# Fitting an antibody to a nucleotidyltransferase domain

An arginine in a surface loop stood out at this site, touched by both chains of the starting antibody. The target was a polymerase beta nucleotidyltransferase domain-containing protein from Butyrivibrio, possibly just one domain of it, and the binder was an antibody Fv. All structures and binding changes described here were computational predictions, not laboratory observations.

Target sequence: MMIATKYSIKEIKDMVRSLVEKYSADGAVIFGSYARGDATEDSDIDVMIIGGQYFDPTDVFCIADELYDISGKQVDVYEEREIDRNSEFFRNILKDGVKV

Starting antibody: VH: QVQLQQSGAELMKPGASVKISCKATGYTVTSYFMEWVKQRPGHGLEWIGEILPYSGRTHYNEKFKGKATFTADKSSNTAYMQLSSLTSEDSAVYYCARGGFSLFSGIAYWGQGTSVTVSS VL: DIKMTQSPSSMYASLGERVTITCKASQDIFNLLNWFQQKPGKSPKTLIYRASNLADGVPSRFSGSGSGQDYSLTISSLEYEDMGIYYCLQNLSYPLTFGSGTKLEIK

In silico complex, binder last:
């Protein structure tokens, strides 16, 4: 049984960092409420993976599943090449994001 | 060491098409956007567009839609740009260039350039 | 389209002088800005990526700074080999756009 939990940004970064290393990605950016500092116990974890040369883009699904298992939170995981570069969504990631 | 080797200079007649090649060594072409850039005297550098060879996804500067077409051959590690319906405005040096490992790294490596001259 | 306004368009400077070239973007580009050097007859060479990061093999006299819409390239002490044309590029959004270039000549 999962208990609603509000993580610190450091805890989120540590979880994400371990997955970046496991899946050979170049890095990640946390965005959304955790990055803005206004997360609640019900907040999702939002992550953009910086995949790089050795990253298999289909591994975003594995990362999302593992992050859900570790955190007990709903997660949204994207790889940077999936994101529309001209979108407001991408600009918000750049504005608010916290590098892992 | 990453290197981008472009095909040689071209002298073309108006209305013809030309295909410029850009062979990558030192990395696998599929994982990075390949950028294409035009340089004319007095006009500086113009971004033509890009291709991600992994998926075949392209983005074109609207100015060059219908003029330029990008392709890539994964087996030869080579990207291509075809220019169609050539006019004197197309006389320029054309560069291929590769971005870094992510959007945050920008354009890292440049080919040597291919001069295209369209005769009158 | 994001417009990059580069200045000056050309300049003369003396050996050992500190040189600054600027680019202004028409909107915030979040430090997604490159600087390139093009020597006569050569292809461009990347000097700076992500506004302030020195590319491999580039002399330390080159530096980049700025944020938001306003960015600068600085050469701390000009050398003869630095003559050429300098360009900025924003790589935030499509179409990618270059500044118009700064021709640097040594007097």
């Amino acid at each position: 049984m999962m208990i609603a939990t509000k993580y610190s940004i450091k805890e989120i970064k540590d979880m994400v960092r371990s997955l970046v290393e496991k899946y050979s990605a170049d890095g990640a950016v946390i965005f959304g409420s955790y990055a803005r500092g206004d997360a609640t116990e019900d907040s999702d974890i939002d992550v953009m993976i910086i995949g790089g040369q050795y990253f298999d883009p289909t591994d975003v699904f594995c990362i999302a599943d593992e992050l859900y298992d570790i955190s007990g939170k709903q997660v949204d995981v994207y790889e940077e090449r999936e994101i529309d570069r001209n979108s407001e969504f991408f600009r918000n990631i750049l504005k608010d994001g916290v590098k892992v | 060491q990453v290197q981008l080797q472009q095909s040689g200079a071209e002298l073309m007649k108006p209305g013809a098409s030309v295909k410029i090649s850009c062979k990558a060594t030192g990395y696998t072409v599929t994982s990075y956007f390949m950028e294409w850039v035009k340089q004319r005297p007095g006009h500086g550098l113009e971004w033509i567009g890009e291709i991600l060879p992994y998926s075949g996804r392209t983005h074109y500067n609207e100015k060059f839609k219908g003029k330029a077409t990008f392709t890539a051959d994964k087996s030869s590690n080579t990207a291509y740009m075809q220019l169609s319906s050539l006019t004197s405005e197309d006389s320029a040096v054309y560069y291929c260039a590769r971005g870094g490992f992510s959007l945050f790294s920008g354009i890292a490596y440049w080919g040597q350039g291919t001069s295209v001259t369209v005769s009158s | 389209d994001i417009k990059m306004t580069q200045s000056p368009s050309s300049m003369y400077a003396s050996l050992g002088e500190r040189v600054t070239i600027t680019c202004k973007a028409s909107q915030d580009i979040f430090n997604l800005l490159n600087w390139f050097q093009q020597k006569p007859g050569k292809s461009p060479k990347t000097l700076i990526y992500r506004a302030s990061n020195l590319a491999d093999g580039v002399p330390s006299r080159f530096s980049g700074s700025g944020s938001g819409q306003d960015y600068s390239l600085t050469i701390s002490s000009l050398e003869y080999e630095d003559m050429g044309i300098y360009y900025c590029l924003q790589n935030l959004s499509y179409p990618l756009t270059f500044g118009s270039g700064t021709k640097l000549e040594i007097k």

Numbering runs sequentially along each chain, not by an antibody scheme. Antibody residues are marked heavy-chain or light-chain, and unmarked residues belong to the target.

That arginine, Arg85, met heavy-chain Leu103 and light-chain Asn91, Leu92 and Tyr94. Nearby, heavy-chain Phe104 rested on Met48, Ile50 and Leu94. Each round was compared with the baseline, the best design up to that point.

## Round 1

Heavy-chain F33E with light-chain L92Q and Y94H made predicted binding stronger. In CDR-H1, heavy-chain Phe33 had lacked a steady partner, whereas the glutamate formed salt bridges with Arg81 and Arg85. In CDR-L3, light-chain Gln92 gave up the leucine's contacts with Arg85 and Phe90, hydrogen-bonding to Arg91 and touching Leu94 instead. Light-chain His94 added a hydrogen bond to Arg85.

Polar partners plausibly suited this arginine-rich surface, although no single mutation could be credited. All three entered the baseline.

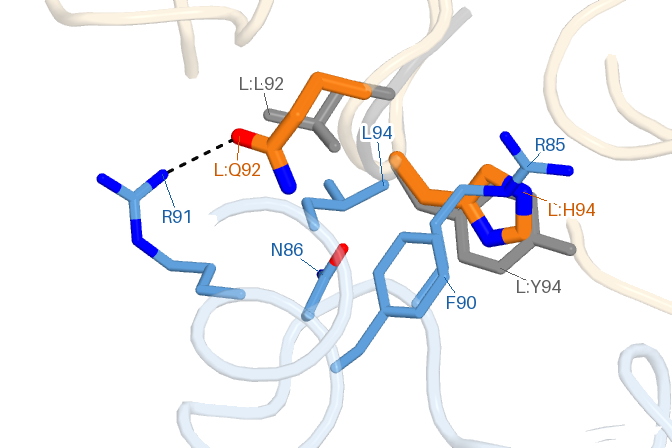
Light-chain L92Q and Y94H near Arg85, Asn86 and Arg91, with old side chains gray, new ones orange and target residues blue. Each close-up shows one of several predicted models, with close polar atoms joined by dashes; only those that persist from model to model count as bonds in the text.

## Round 2

Computed binding went down sharply with heavy-chain G100N and L103N plus light-chain H94E. No reliable pose emerged, so the new contacts were unknown. Heavy-chain Gly100 had only grazed Arg81, but heavy-chain Leu103 had lain against Met48, Glu80 and Phe90, a largely nonpolar setting that asparagine may have suited poorly. Light-chain His94's hydrogen bond to Arg85 was also at stake.

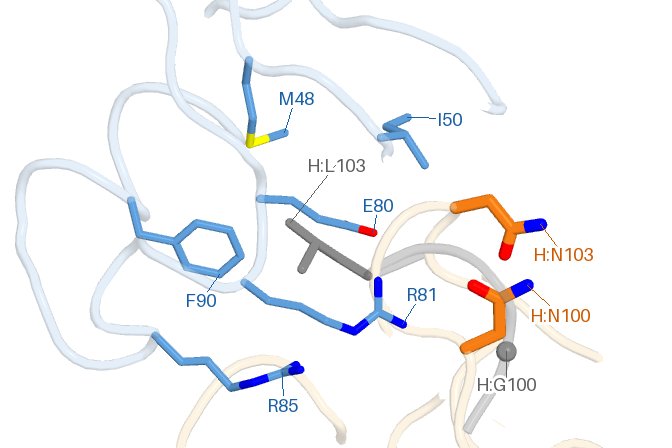
Heavy-chain L103N and G100N, laid onto the earlier pose, near Met48, Glu80, Arg81 and Phe90.

## Round 3

Light-chain L96F alone increased predicted affinity. The CDR-L3 leucine had made no lasting contact, while the phenylalanine reached Arg85. Aromatic rings can pack favorably against arginine, which probably helped here. Heavy-chain Phe101 also gained contact with Gln53, though heavy-chain Tyr54 and light-chain His94 each lost a hydrogen bond. The mutation was carried forward.

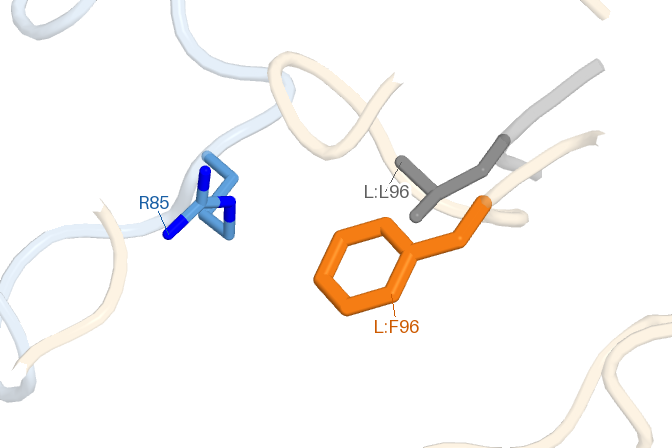
Light-chain L96F beside Arg85.

## Round 4

The heavy-chain combination P53H, R57H, F101L and F104M was inferior by the score. Neither new CDR-H2 histidine engaged the target, but their predecessors had hardly done so either. In CDR-H3, heavy-chain Leu101 lost the phenylalanine's packing on Gly52 and Gln53 and its backbone hydrogen bonds. Heavy-chain Met104 touched only Leu94, where the ring had also covered Met48, Ile50 and Glu80. Thinner packing was a likely cause, and the baseline stood.

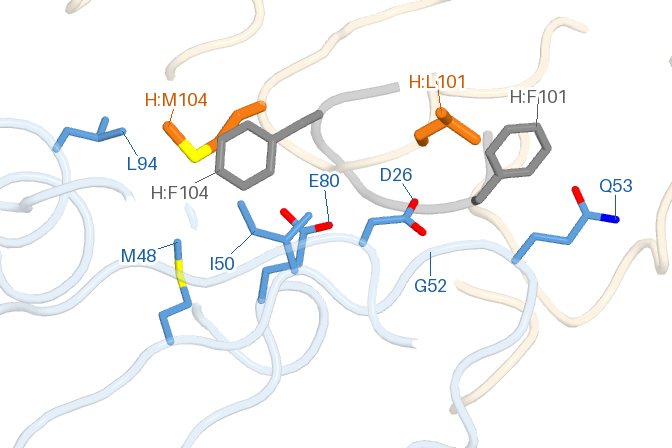
Heavy-chain F104M and F101L near Met48, Ile50, Gly52, Gln53 and Leu94.

## Round 5

With heavy-chain S102Y and L103P and light-chain Q92L, predicted binding was much weaker. The complex could not be modelled with confidence. Previously, heavy-chain Ser102 and the backbone of heavy-chain Leu103 had both hydrogen-bonded to Glu80, and light-chain Gln92 had contacted Arg85 and Leu94. Proline has no backbone NH to donate and tyrosine is far bulkier than serine, so either could have disrupted the hold on Glu80.

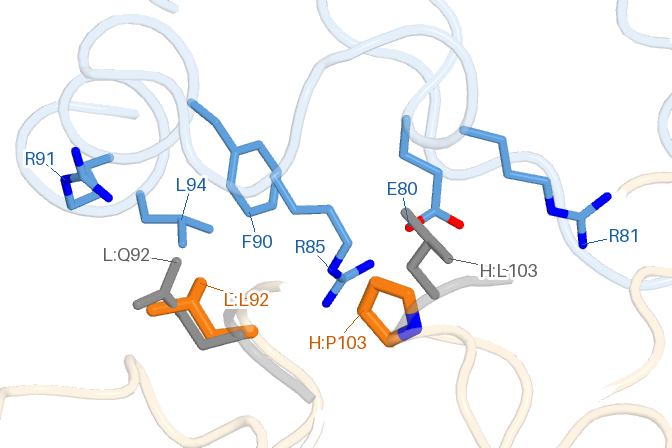
Heavy-chain L103P and light-chain Q92L, laid onto the earlier pose, near Glu80, Arg85 and Leu94.

## Round 6

Four heavy-chain mutations, Y54F, F101K, S102D and L103M, sent computed binding up. Heavy-chain Met103 kept the backbone bond to Glu80, added one to Arg85, and packed against both residues and Phe90. Heavy-chain Phe104 and light-chain Leu32 also reached Phe90, and heavy-chain Phe54 lay on Gln53 where the tyrosine had touched Pro57.

Heavy-chain Lys101 and Asp102 merely brushed the target, giving up their predecessors' hydrogen bonds. Better enclosure of Phe90 may have outweighed those losses. All four mutations joined the baseline.

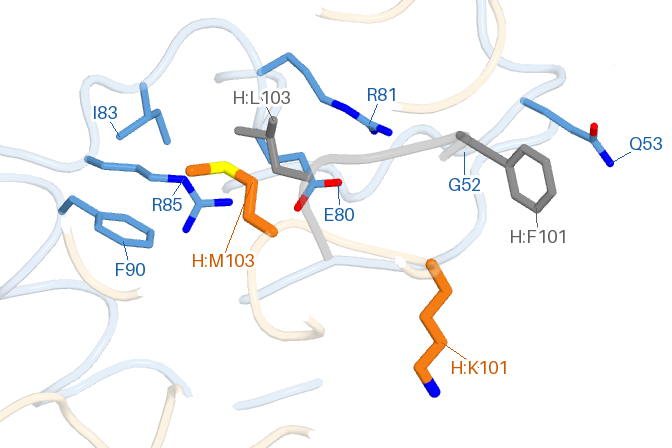
Heavy-chain L103M and F101K near Gln53, Glu80, Arg85 and Phe90.

## Round 7

Predicted affinity decreased steeply when heavy-chain S31L and D102V were combined with light-chain F96D. No trustworthy pose was found. Heavy-chain Ser31 had touched Gln53, heavy-chain Asp102 had skimmed Ile50 and Glu80, and light-chain Phe96 had packed against Arg85. Aspartate might seem a natural partner for arginine, but it cannot supply a ring's broad surface. Which mutation did the damage remained unclear.

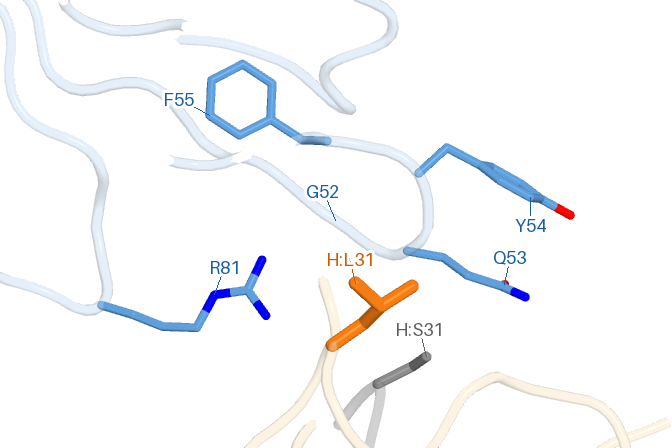
Heavy-chain S31L near Gly52, Gln53 and Arg81.

## Round 8

Heavy-chain D102S with light-chain H94Y and F96L, all returns to starting residues, left predicted binding far weaker. Heavy-chain Ser102 was as peripheral as the aspartate, and light-chain Tyr94 kept the histidine's contacts with Arg85 and Asn86. Light-chain Leu96, however, fell short of Arg85. Heavy-chain Met103 also lost its bond to that arginine, and light-chain Leu32 left Phe90, suggesting a general loosening of the interface.

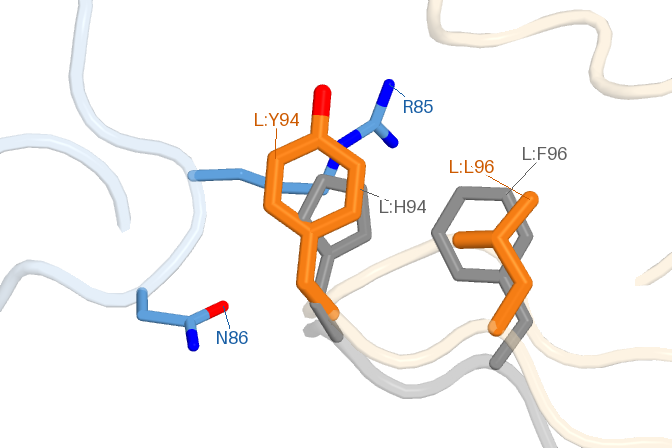
Light-chain H94Y and F96L beside Arg85 and Asn86.

## Round 9

Heavy-chain F54I left computed binding essentially unchanged. The isoleucine lost the ring's contact with Gln53. Around Arg81, heavy-chain Leu52 gained packing, while heavy-chain Pro53 lost its contact and heavy-chain Glu33 its salt bridge. This edge of the interface seemed able to rearrange at little cost. The baseline was kept.

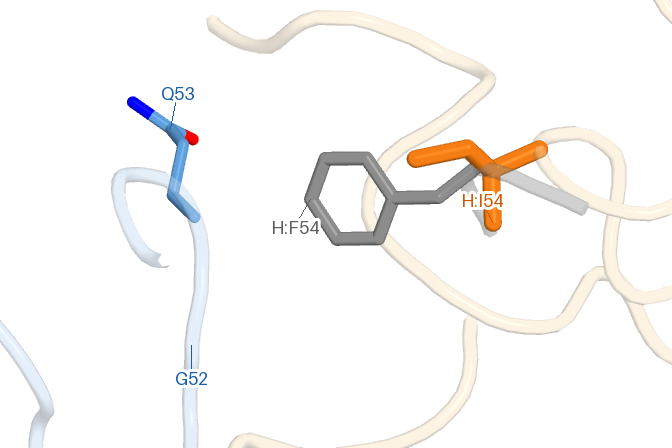
Heavy-chain F54I near Gly52 and Gln53.

## Round 10

A design with heavy-chain S31V and E33R and light-chain F96L was about level with the baseline by the score. Heavy-chain Val31 touched Gln53 as the serine had. Heavy-chain Arg33 traded the glutamate's salt bridge with Arg81 for one with Glu80, despite lying near the like-charged Arg85. Light-chain Leu96 again missed Arg85, while heavy-chain Met103 gained contact with Ile83.

Neighboring opposite charges on the target apparently offered a partner for either sign, and the new contacts may have offset the missing ring. Nothing was carried forward.

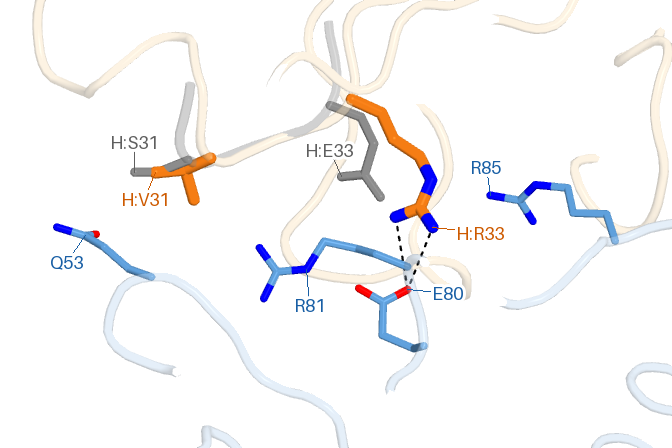
Heavy-chain E33R and S31V near Gln53, Glu80, Arg81 and Arg85.

## Round 11

Heavy-chain F54G, D102S and F104S, together with light-chain F96G, drove computed binding far down. Heavy-chain residue 102 stayed peripheral, but three aromatic rings vanished, and with them packing on Gln53, on Arg85, and on the Met48, Phe90 and Leu94 patch. Since two of those rings had been replaced in rounds 9 and 10 without net loss, heavy-chain Phe104 was the leading suspect, though glycine was a harsher replacement for the other two.

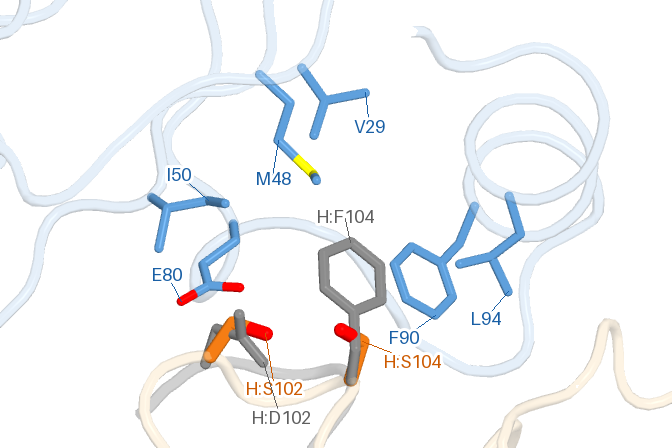
Heavy-chain F104S and D102S near Met48, Ile50, Glu80, Phe90 and Leu94.

## Round 12

Heavy-chain D102L and F104I with light-chain N91L and Q92L produced a large decrease in predicted affinity. The pose was too uncertain to show new contacts. Light-chain Asn91 had bonded to Arg85 through its own backbone, and light-chain Gln92 to the arginine's backbone, something a leucine side chain cannot do. Branched isoleucine may also have fitted poorly where heavy-chain Phe104 had covered Met48, Phe90 and Leu94.

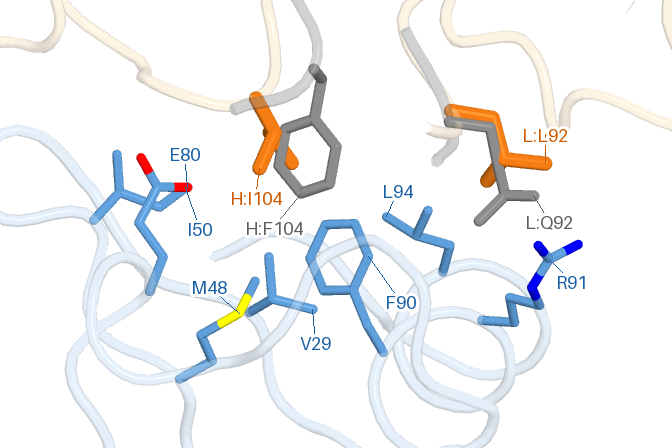
Heavy-chain F104I and light-chain Q92L near Met48, Phe90, Arg91 and Leu94.

## Round 13

The single mutation light-chain L32F made predicted binding much weaker. This CDR-L1 leucine had touched Phe90 and Leu94, but the phenylalanine reached only Leu94. Heavy-chain Phe104 meanwhile lost Met48, Phe90 and Leu94, and new contacts with Ile50, Gln53 and Arg81 did not compensate. The larger ring probably crowded its neighbor off the hydrophobic patch.

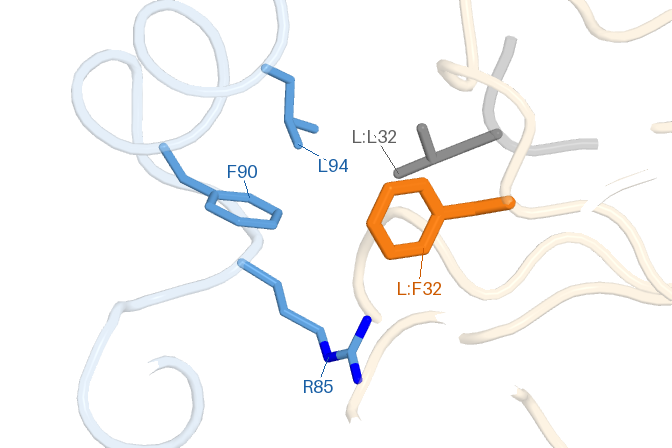
Light-chain L32F near Arg85, Phe90 and Leu94.

## Round 14

Light-chain S93Y proved far inferior by the score. The CDR-L3 serine had only skirted Arg85 and Asn86, whereas the tyrosine packed against Arg91, and light-chain Gln92 gained contact with Phe90. These added contacts did not explain the decline.

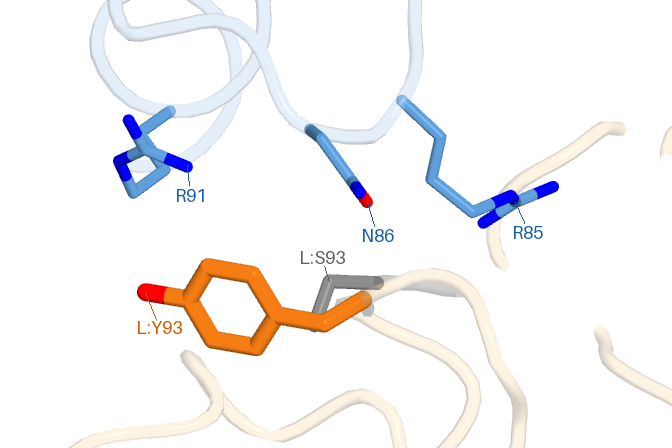
Light-chain S93Y near Arg85, Asn86 and Arg91.

## Round 15

Computed binding went down heavily with heavy-chain D102P and M103P plus light-chain Q92L. Heavy-chain Pro102 made no steady contact, and heavy-chain Pro103 touched only Ile50, losing the methionine's packing and its backbone bonds to Glu80 and Arg85. Light-chain Leu92 met Phe90 but lacked the glutamine's bond to Arg85. Consecutive prolines likely reshaped CDR-H3, and new CDR-H1 contacts with Gln53 and Arg81 did not make up for the losses.

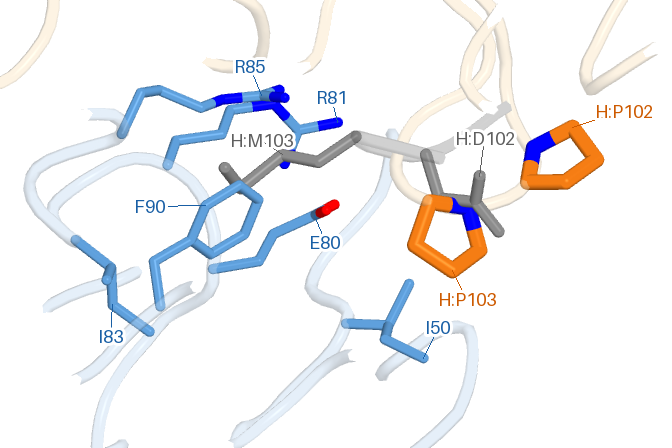
Heavy-chain M103P and D102P near Ile50, Glu80, Arg85 and Phe90.

## Round 16

For heavy-chain D102S and M103P with light-chain L32A and H94Y, predicted affinity decreased greatly. The antibody adopted a different pose, with heavy-chain Pro103 against Val29, Gly97 and Lys99, and heavy-chain Ser102 just reaching Lys99. Light-chain Ala32 and Tyr94 held no steady contacts, leaving Phe90, Leu94, Arg85 and Asn86 without those partners. Weakening several anchors together may have released the original pose.

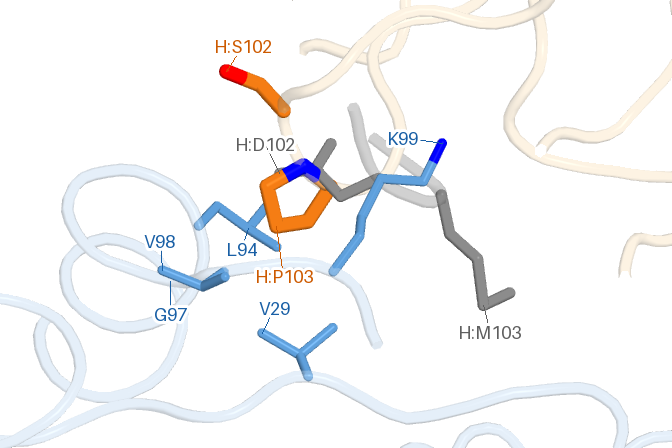
Heavy-chain M103P and D102S near Val29, Gly97 and Lys99, with the old binder laid onto the new pose.

## Round 17

Light-chain L32S on its own left predicted binding far weaker. The small, polar serine reached neither Phe90 nor Leu94, and gains at Gln53 and Ile50 were insufficient. Taken with round 13, this suggested that the position needed a nonpolar side chain of about leucine's size.

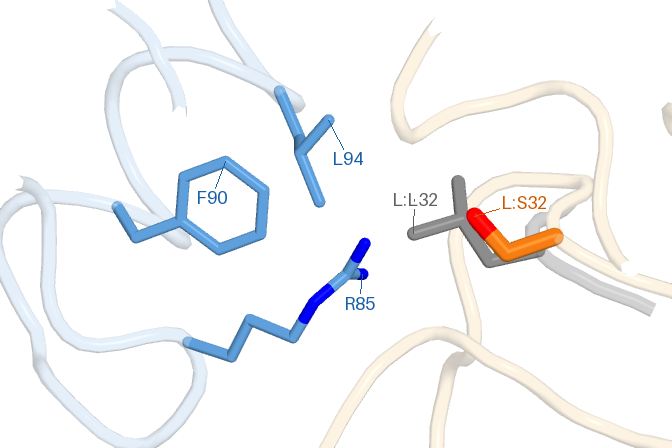
Light-chain L32S near Arg85, Phe90 and Leu94.

## The final design

The best design came from round 6, with a confidently modelled interface and much stronger predicted binding than the start. It carried heavy-chain F33E, Y54F, F101K, S102D and L103M, and light-chain L92Q, Y94H and L96F.

Final sequence: VH: QVQLQQSGAELMKPGASVKISCKATGYTVTSYEMEWVKQRPGHGLEWIGEILPFSGRTHYNEKFKGKATFTADKSSNTAYMQLSSLTSEDSAVYYCARGGKDMFSGIAYWGQGTSVTVSS VL: DIKMTQSPSSMYASLGERVTITCKASQDIFNLLNWFQQKPGKSPKTLIYRASNLADGVPSRFSGSGSGQDYSLTISSLEYEDMGIYYCLQNQSHPFTFGSGTKLEIK

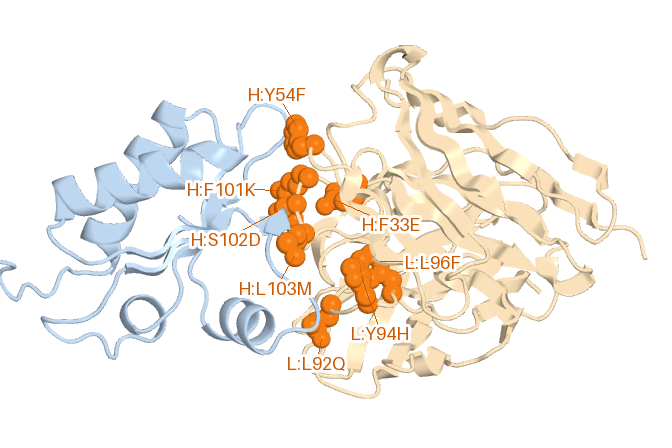
The final complex, with the target pale blue, the antibody pale orange and side chains differing from the start as orange spheres.

## What this target wants

The predictions favored surrounding Arg85 with hydrogen bonds from heavy-chain Met103 and light-chain Asn91 and Gln92, and with rings at light-chain His94 and Phe96. They also favored closely fitted nonpolar cover for Met48, Phe90 and Leu94: phenylalanine at heavy-chain 104, methionine at heavy-chain 103 and leucine at light-chain 32. Of these, only light-chain 32 and 96 were tested singly. Heavy-chain 31, 33 and 54 appeared more forgiving, with either charge at 33 finding a partner.

The predictions argued against phenylalanine or serine at light-chain 32 and tyrosine at light-chain 93. From combined mutations alone, they also discouraged proline at heavy-chain 103, whose backbone bonded to Glu80, loss of the ring at heavy-chain 104, and a return to leucine at light-chain 92.